# Mutating a nanobody against a PemK/MazF family toxin

The target was a PemK/MazF family toxin from a type II toxin-antitoxin system of *Megasphaera*. The site on it combined strands, loops and part of a helix, with hydrophobic side chains lying among charged ones.

Target sequence: MVEIGEILWLRMRFNNDPGTISKTKHPYVVIRKSELGFIEVGQLDSLQGKEYKVAFKSNHLVRCKGQSAITKDGYIQMDNCFMIDDYDELSKYSRGKLTDVLTKDIVSHYNEYQSNNEISENKTVYLPKEEVEALNDT

Starting nanobody: EVKLVESGGGLVQPGGSLRLSCAASGFTVSNNRMGWYRQTPGKQRDLVADIKNGVPLAYGDSVKGRFTISRDNTKNTVYLQMNSLKPEDTAVYYCAAEVVTGGYDTYWGQGTQVTVSS

Predicted complex (target, then binder):
Amino acid sequence: MVEIGEILWLRMRFNNDPGTISKTKHPYVVIRKSELGFIEVGQLDSLQGKEYKVAFKSNHLVRCKGQSAITKDGYIQMDNCFMIDDYDELSKYSRGKLTDVLTKDIVSHYNEYQSNNEISENKTVYLPKEEVEALNDT
Amino acid sequence: EVKLVESGGGLVQPGGSLRLSCAASGFTVSNNRMGWYRQTPGKQRDLVADIKNGVPLAYGDSVKGRFTISRDNTKNTVYLQMNSLKPEDTAVYYCAAEVVTGGYDTYWGQGTQVTVSS
């Protein structure tokens, strides 16, 4: 069972129709858990060569200093909504957890942004358990 | 105050159609996960359909291809179009929403009865 602040290494589908499949695994931070069996995750992108990204209000800067689970600075796009089924075996993709302080900051920013802005349908993705396993266990 | 009010339930013949509505107040449907669940006596609530950001997320296996979830942001309302109804669709249908109010919490409507019977 995964916790808020955990980092899952996943291949993911971007877009729902038909969607683009990532070629490699990327880190995703668990930001929300639903009582109704879903989690929302944020893709942690590398800042290397993309430092201009910190200027966007929709991006949350993630510094690796003080974080045992990550080795490079990055950012999370608050204007994306990645949802997957919450199931016990998800923990097999976990590669660590962010500190509680950073996690709370990410959650707070995500909640504020998602509540105050419309998120485009192109940036809203749901993967059921079967799809997560098909992409990641093969 | 978060409120969800279902309407549109009733008695219908097999093969018929109904449209359920869930009017929301105290938050906007456009930014929040909304869903329909159903319950028969002695069983837990089952997912029927979910939507977030205008994207249908999931349908229950037994309703795929027959039911459609949608929303109207101007009316702050979520709909469930139910076609080709079967007796096994008989249940109380509940609207649910997940909303940030202090934490990330689930809210339920009162339910509306759908009965499919000849």

All structures and binding effects described here were predicted by computation, and none was measured. Residues are numbered sequentially along each chain, without an antibody numbering scheme. Each step mutated the best design so far and was compared with it.

## Step 1: T106→N

In the nanobody's CDR3, T106 hydrogen-bonded to target E35 and rested against L36. Asparagine here was predicted to impair binding and was discarded. It kept the E35 bond but lost L36, suggesting that threonine's methyl group was useful, although contacts elsewhere also shifted.

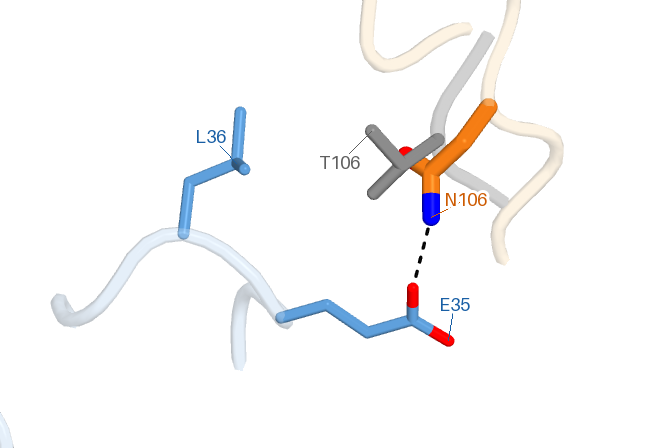
T106→N beside target E35 and L36, with the old side chain in gray, the new one in orange and target residues in blue. Throughout, dashed lines are the polar contacts of just the one model drawn; only those that persist from model to model count as bonds in the text.

## Step 2: K52→F + A58→V

In CDR2, K52 lay against target C81 and M83, close to the like charge of R32, while A58 grazed target Y126. Computed binding went down sharply, and the pair was dropped. The variant could not be placed reliably on the target, and neither mutation could be blamed alone.

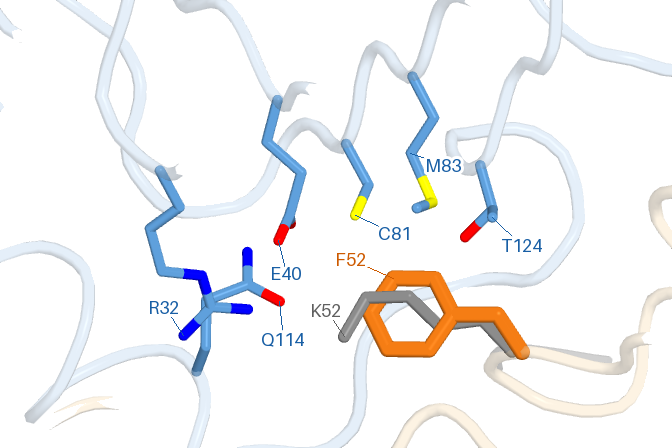
K52→F among target residues including R32, E40, C81 and M83.

## Step 3: N53→I + A96→M

N53 in CDR2 contacted target I119 and T124 and hydrogen-bonded to the latter; A96 in CDR3 only brushed target L36. The modelled interaction got much weaker, so neither mutation was kept. No dependable pose emerged. Isoleucine cannot make asparagine's side-chain hydrogen bond, but methionine's bulk may also have mattered.

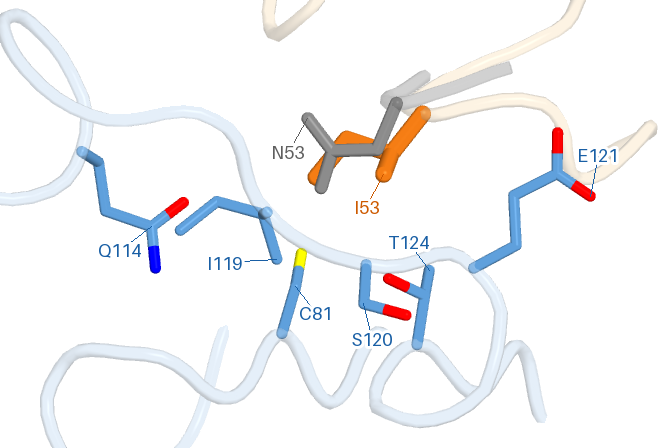
N53→I with nearby target residues, including I119, E121 and T124.

## Step 4: V55→T

V55 in CDR2 sat against target E121 and T124. Threonine was predicted to diminish binding, and valine stayed. The new pose was uncertain, but as the two residues are similar in shape, trading a methyl for a hydroxyl may have spoiled a nonpolar contact.

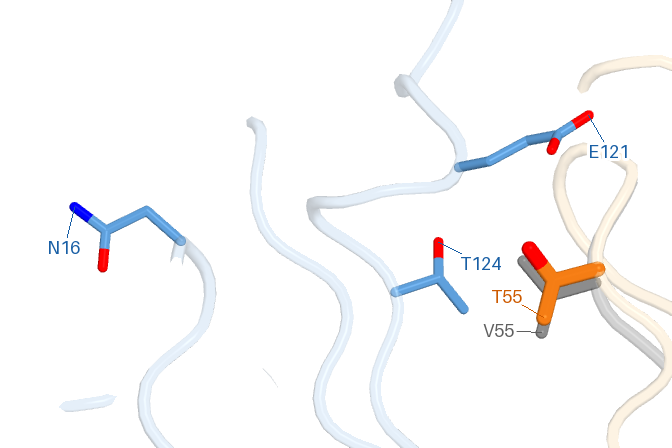
V55→T near target N16, E121 and T124.

## Step 5: L57→I + Y104→N

L57 in CDR2 touched target M83 and Y126, while Y104 in CDR3 lay against target R32 and hydrogen-bonded to E40. Computed binding went down, and the pair was set aside.

I57 kept leucine's partners and added target F38, whereas N104 exchanged tyrosine's contacts for a hydrogen bond to the backbone of target K33. Binder T106 and W108 also lost target L36, and binder N31 lost its bond to target S115. These losses plausibly outweighed the gains.

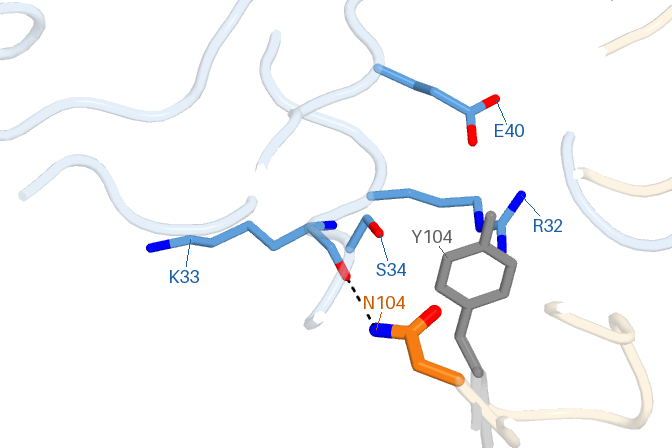
Y104→N beside target R32, K33, S34 and E40.

## Step 6: E98→W

E98 in CDR3 hydrogen-bonded to target S34 and nestled against S34 and L36. With tryptophan, the modelled interaction got weaker, and the mutation was rejected. There was no trustworthy pose to inspect, though the large ring may have crowded this part of the target.

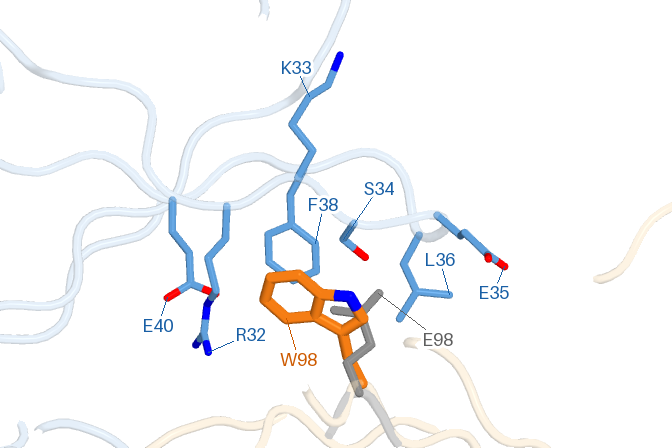
E98→W among target residues including S34, L36 and F38.

## Step 7: Y104→E

This time binder Y104, the partner of target R32 and E40, was mutated alone. Glutamate was predicted to impair binding severely and was not retained. The complex could not be modelled with confidence; losing the ring and bringing a negative charge near target E40 were both possible causes.

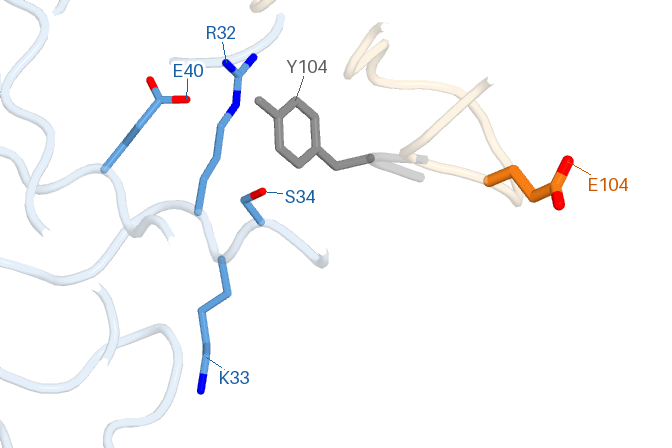
Y104→E, with the variant laid onto the earlier design's pose, beside target R32, K33, S34 and E40.

## Step 8: E98→D

Binder E98, in contact with target S34 and L36, was shortened by one methylene group. Computed binding went up, making this the best design so far.

D98 kept the hydrogen bond to S34 but gave up its other contacts. Binder T106 now leaned on target E35 instead of hydrogen-bonding to it, and binder R33 lost its bond to target S34 while taking over the M83 contact from binder K52. The shorter acid may have reached S34 with less strain or less loss of flexibility.

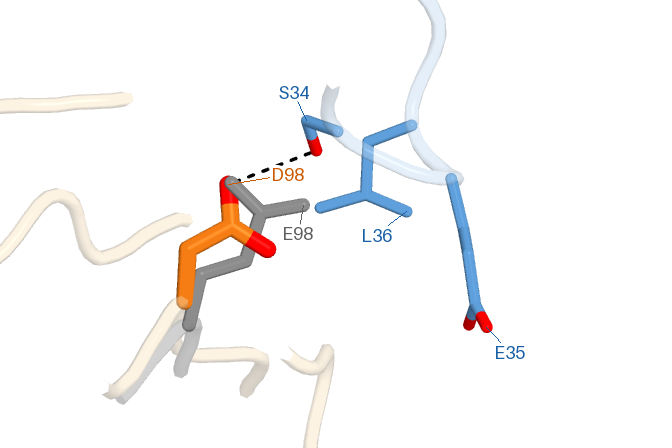
E98→D next to target S34, E35 and L36.

## Step 9: A58→K

A58 in CDR2 scarcely reached target Y126. Lysine was predicted to boost binding greatly and was carried forward with D98. K58 lay against Y126, while binder R33 lost its contact with target M83. Lysine's long hydrocarbon stem probably covered aromatic surface that alanine could not, and its charge may have suited nearby target D85, although no salt bridge was evident in this model.

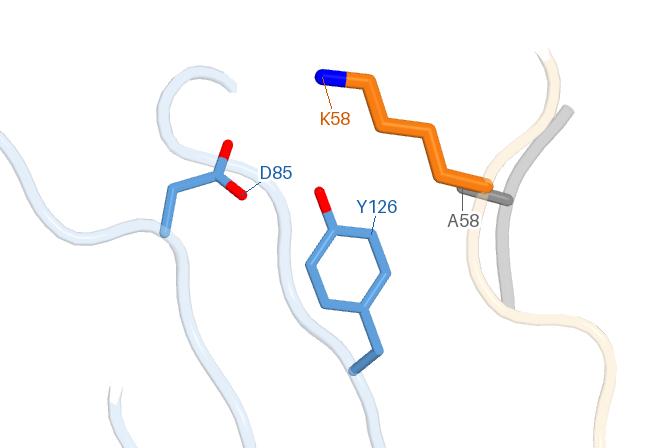
A58→K with target D85 and Y126.

## Step 10: D98→E

Binder D98, hydrogen-bonded to target S34, was returned to glutamate. The modelled interaction got weaker, so aspartate remained. E98 held S34 and regained target L36, and binder K58 formed a salt bridge with target D85. These added contacts did not explain the result, but the preference for the shorter acid matched step 8.

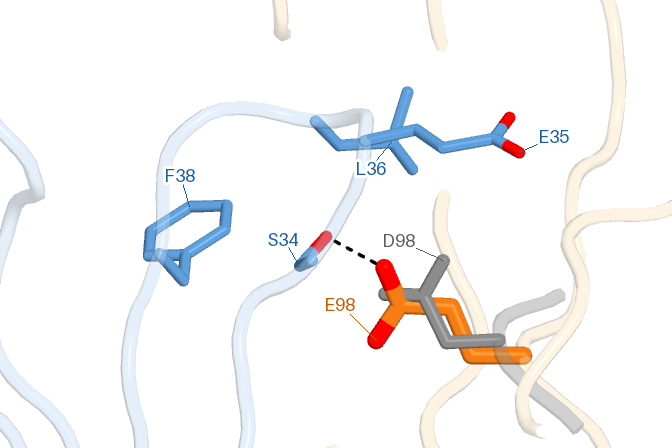
D98→E near target S34, E35, L36 and F38.

## Step 11: L57→V

Binder L57 rested on target M83 and Y126. The smaller valine was predicted to diminish binding and was not adopted. V57 retained both partners, and contacts appeared elsewhere, including binder D50 with target F38, so the contacts offered no clear explanation. Leucine's longer reach may simply have fitted better.

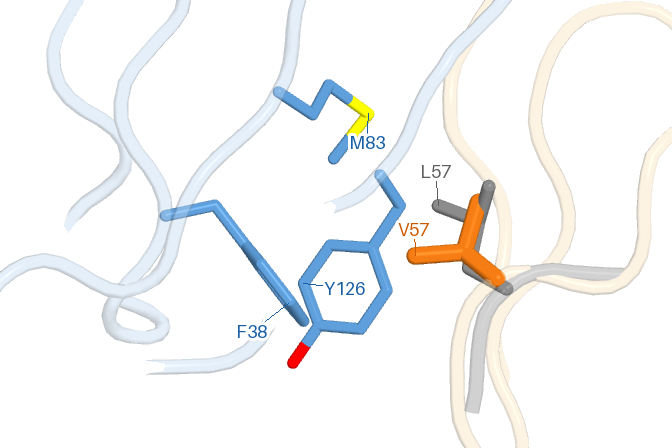
L57→V beside target F38, M83 and Y126.

## Step 12: N53→Y

Binder N53, which touched target I119 and hydrogen-bonded to T124, became tyrosine. Computed binding went down steeply, and asparagine was kept. No reliable placement was found. Together with step 3, this suggested that the spot suited a small polar side chain better than a larger, more hydrophobic one.

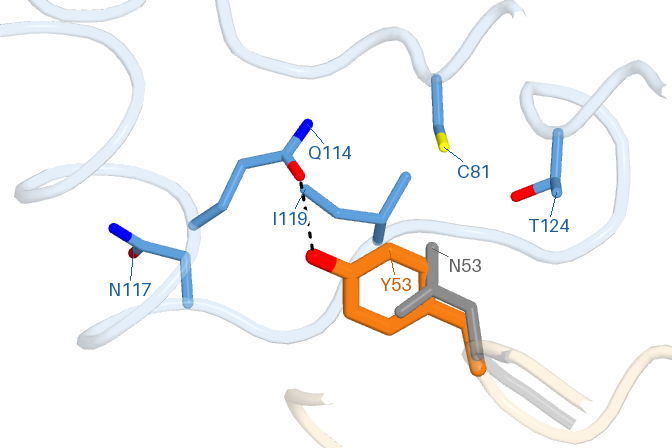
N53→Y among target residues including Q114, I119 and T124.

## Step 13: Y104→R

In the best design so far, Y104 lay along target R32, K33 and S34 and hydrogen-bonded to E40. Arginine was predicted to impair binding and was discarded. R104 made no lasting contact with the target, although binder V100 picked up target R32. Repulsion from target R32 and K33 may have kept the arginine away.

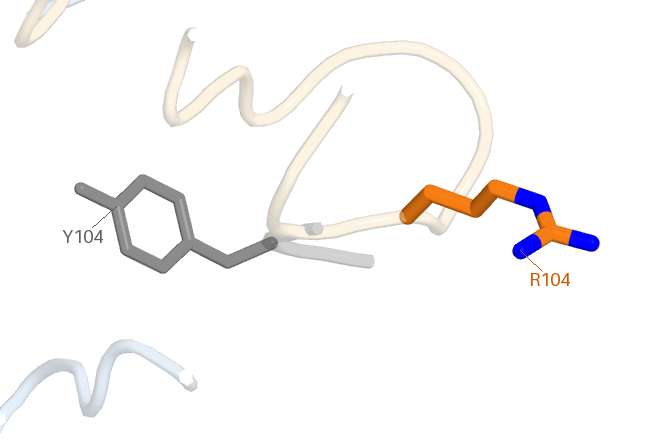
Y104→R, with the old binder laid onto the new pose and no target residue close enough to be drawn.

## Step 14: N31→P + D98→E

N31 in CDR1 hydrogen-bonded to the backbone of target S115, and binder D98 to target S34. The modelled interaction got far weaker, and both mutations were dropped.

P31 merely skimmed target Q114, while E98 kept the S34 bond. Binder K52 lost a salt bridge with target E40, and binder T106 and W108 came away from target L36. Since D98→E alone had cost less, proline probably added to the damage by removing a hydrogen bond and constraining the loop.

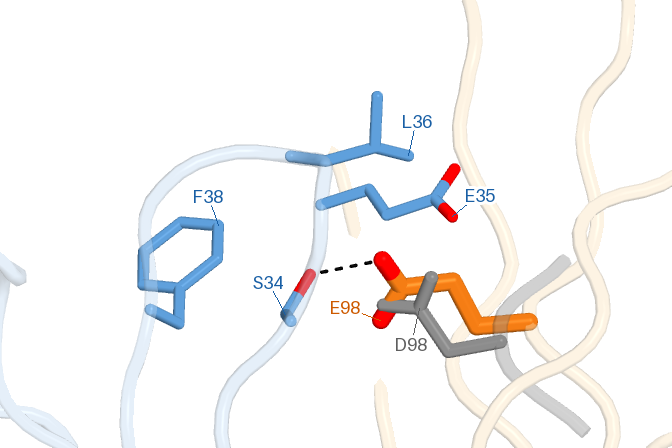
D98→E, one of the paired mutations, with target S34, E35, L36 and F38.

## Step 15: R33→N + L57→I

R33 in CDR1 leaned on target F38, and binder L57 on target M83 and Y126. Together the mutations were predicted to diminish binding greatly, and neither was retained. The pose was too uncertain to read. Both might have disturbed the fit against this hydrophobic patch, but their effects could not be separated.

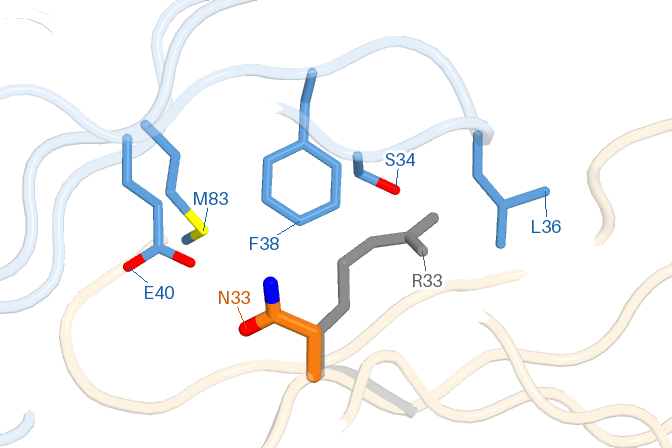
R33→N, with the variant laid onto the earlier design's pose, near target residues including L36, F38 and M83.

## Step 16: D98→G

Glycine removed the side chain with which binder D98 hydrogen-bonded to target S34. Computed binding went down, so D98 stayed. G98 had no persistent partner, and binder Y104 lost target K33, S34 and E40. Aspartate may therefore have helped to position CDR3 as well as supplying its own bond.

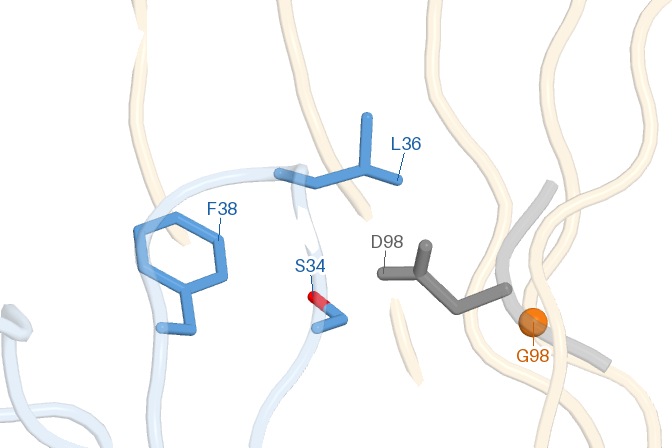
D98→G beside target S34, L36 and F38.

## Step 17: R33→L + P56→V

Binder R33 contacted target F38, whereas P56 in CDR2 had no consistent partner on the target. The pair was predicted to improve binding and was kept.

L33 touched both target L36 and F38, binder D50 and L57 also reached F38, and binder K58 formed a salt bridge with target D85. Leucine plausibly suited this hydrophobic patch better than arginine. V56 still made no regular contact, but removing proline could have let CDR2 settle differently, so the credit belonged to the pair.

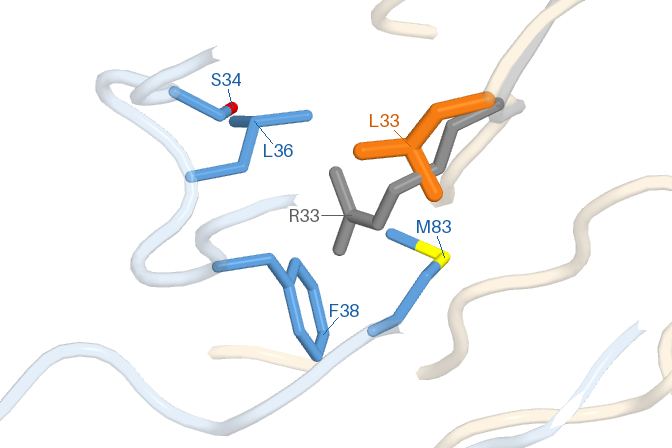
R33→L with target S34, L36, F38 and M83.

## The final design: R33→L + P56→V + A58→K + E98→D

The design from step 17 was the best overall. Its computed binding was far stronger than that of the starting nanobody, and its interface was predicted with confidence.

Final nanobody: EVKLVESGGGLVQPGGSLRLSCAASGFTVSNNLMGWYRQTPGKQRDLVADIKNGVVLKYGDSVKGRFTISRDNTKNTVYLQMNSLKPEDTAVYYCAADVVTGGYDTYWGQGTQVTVSS

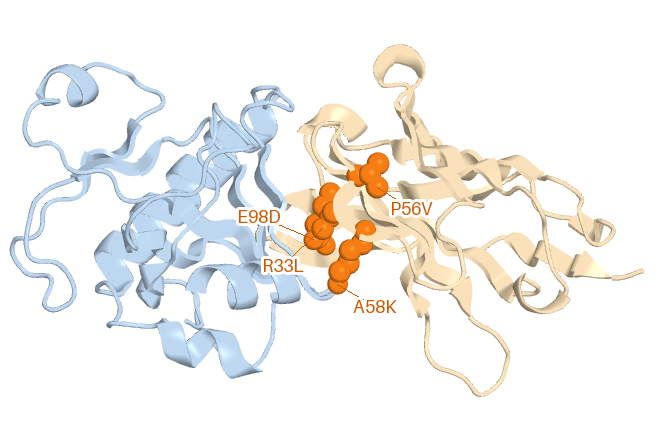
The whole final complex, with the target in pale blue, the binder in pale orange and side chains that differ from the start as orange spheres.

## What this target wants from a binder

The predictions favored nonpolar cover for target L36, F38, M83 and Y126. Binder L33, Y37, A96, T106 and W108 surrounded L36, while L33, L57 and the stem of K58 covered the rest. Lysine at position 58 gave the largest predicted gain, though its salt bridge with target D85 also appeared in several losing variants.

Around this patch, the models favored closely fitted polar groups: a short acid at binder position 98 for target S34, asparagine at 53 for target T124, and tyrosine at 104 to lie along target R32 to S34 and bond to E40. Binder N31 and K52 also made polar contacts, but were mutated only in pairs.

The predictions argued against tyrosine at binder position 53, threonine at 55, valine at 57, a charge of either sign at 104 and asparagine at 106. At 98, both larger side chains and glycine fared poorly. Extra contacts alone did not guarantee stronger computed binding, and a single methylene group could change the outcome.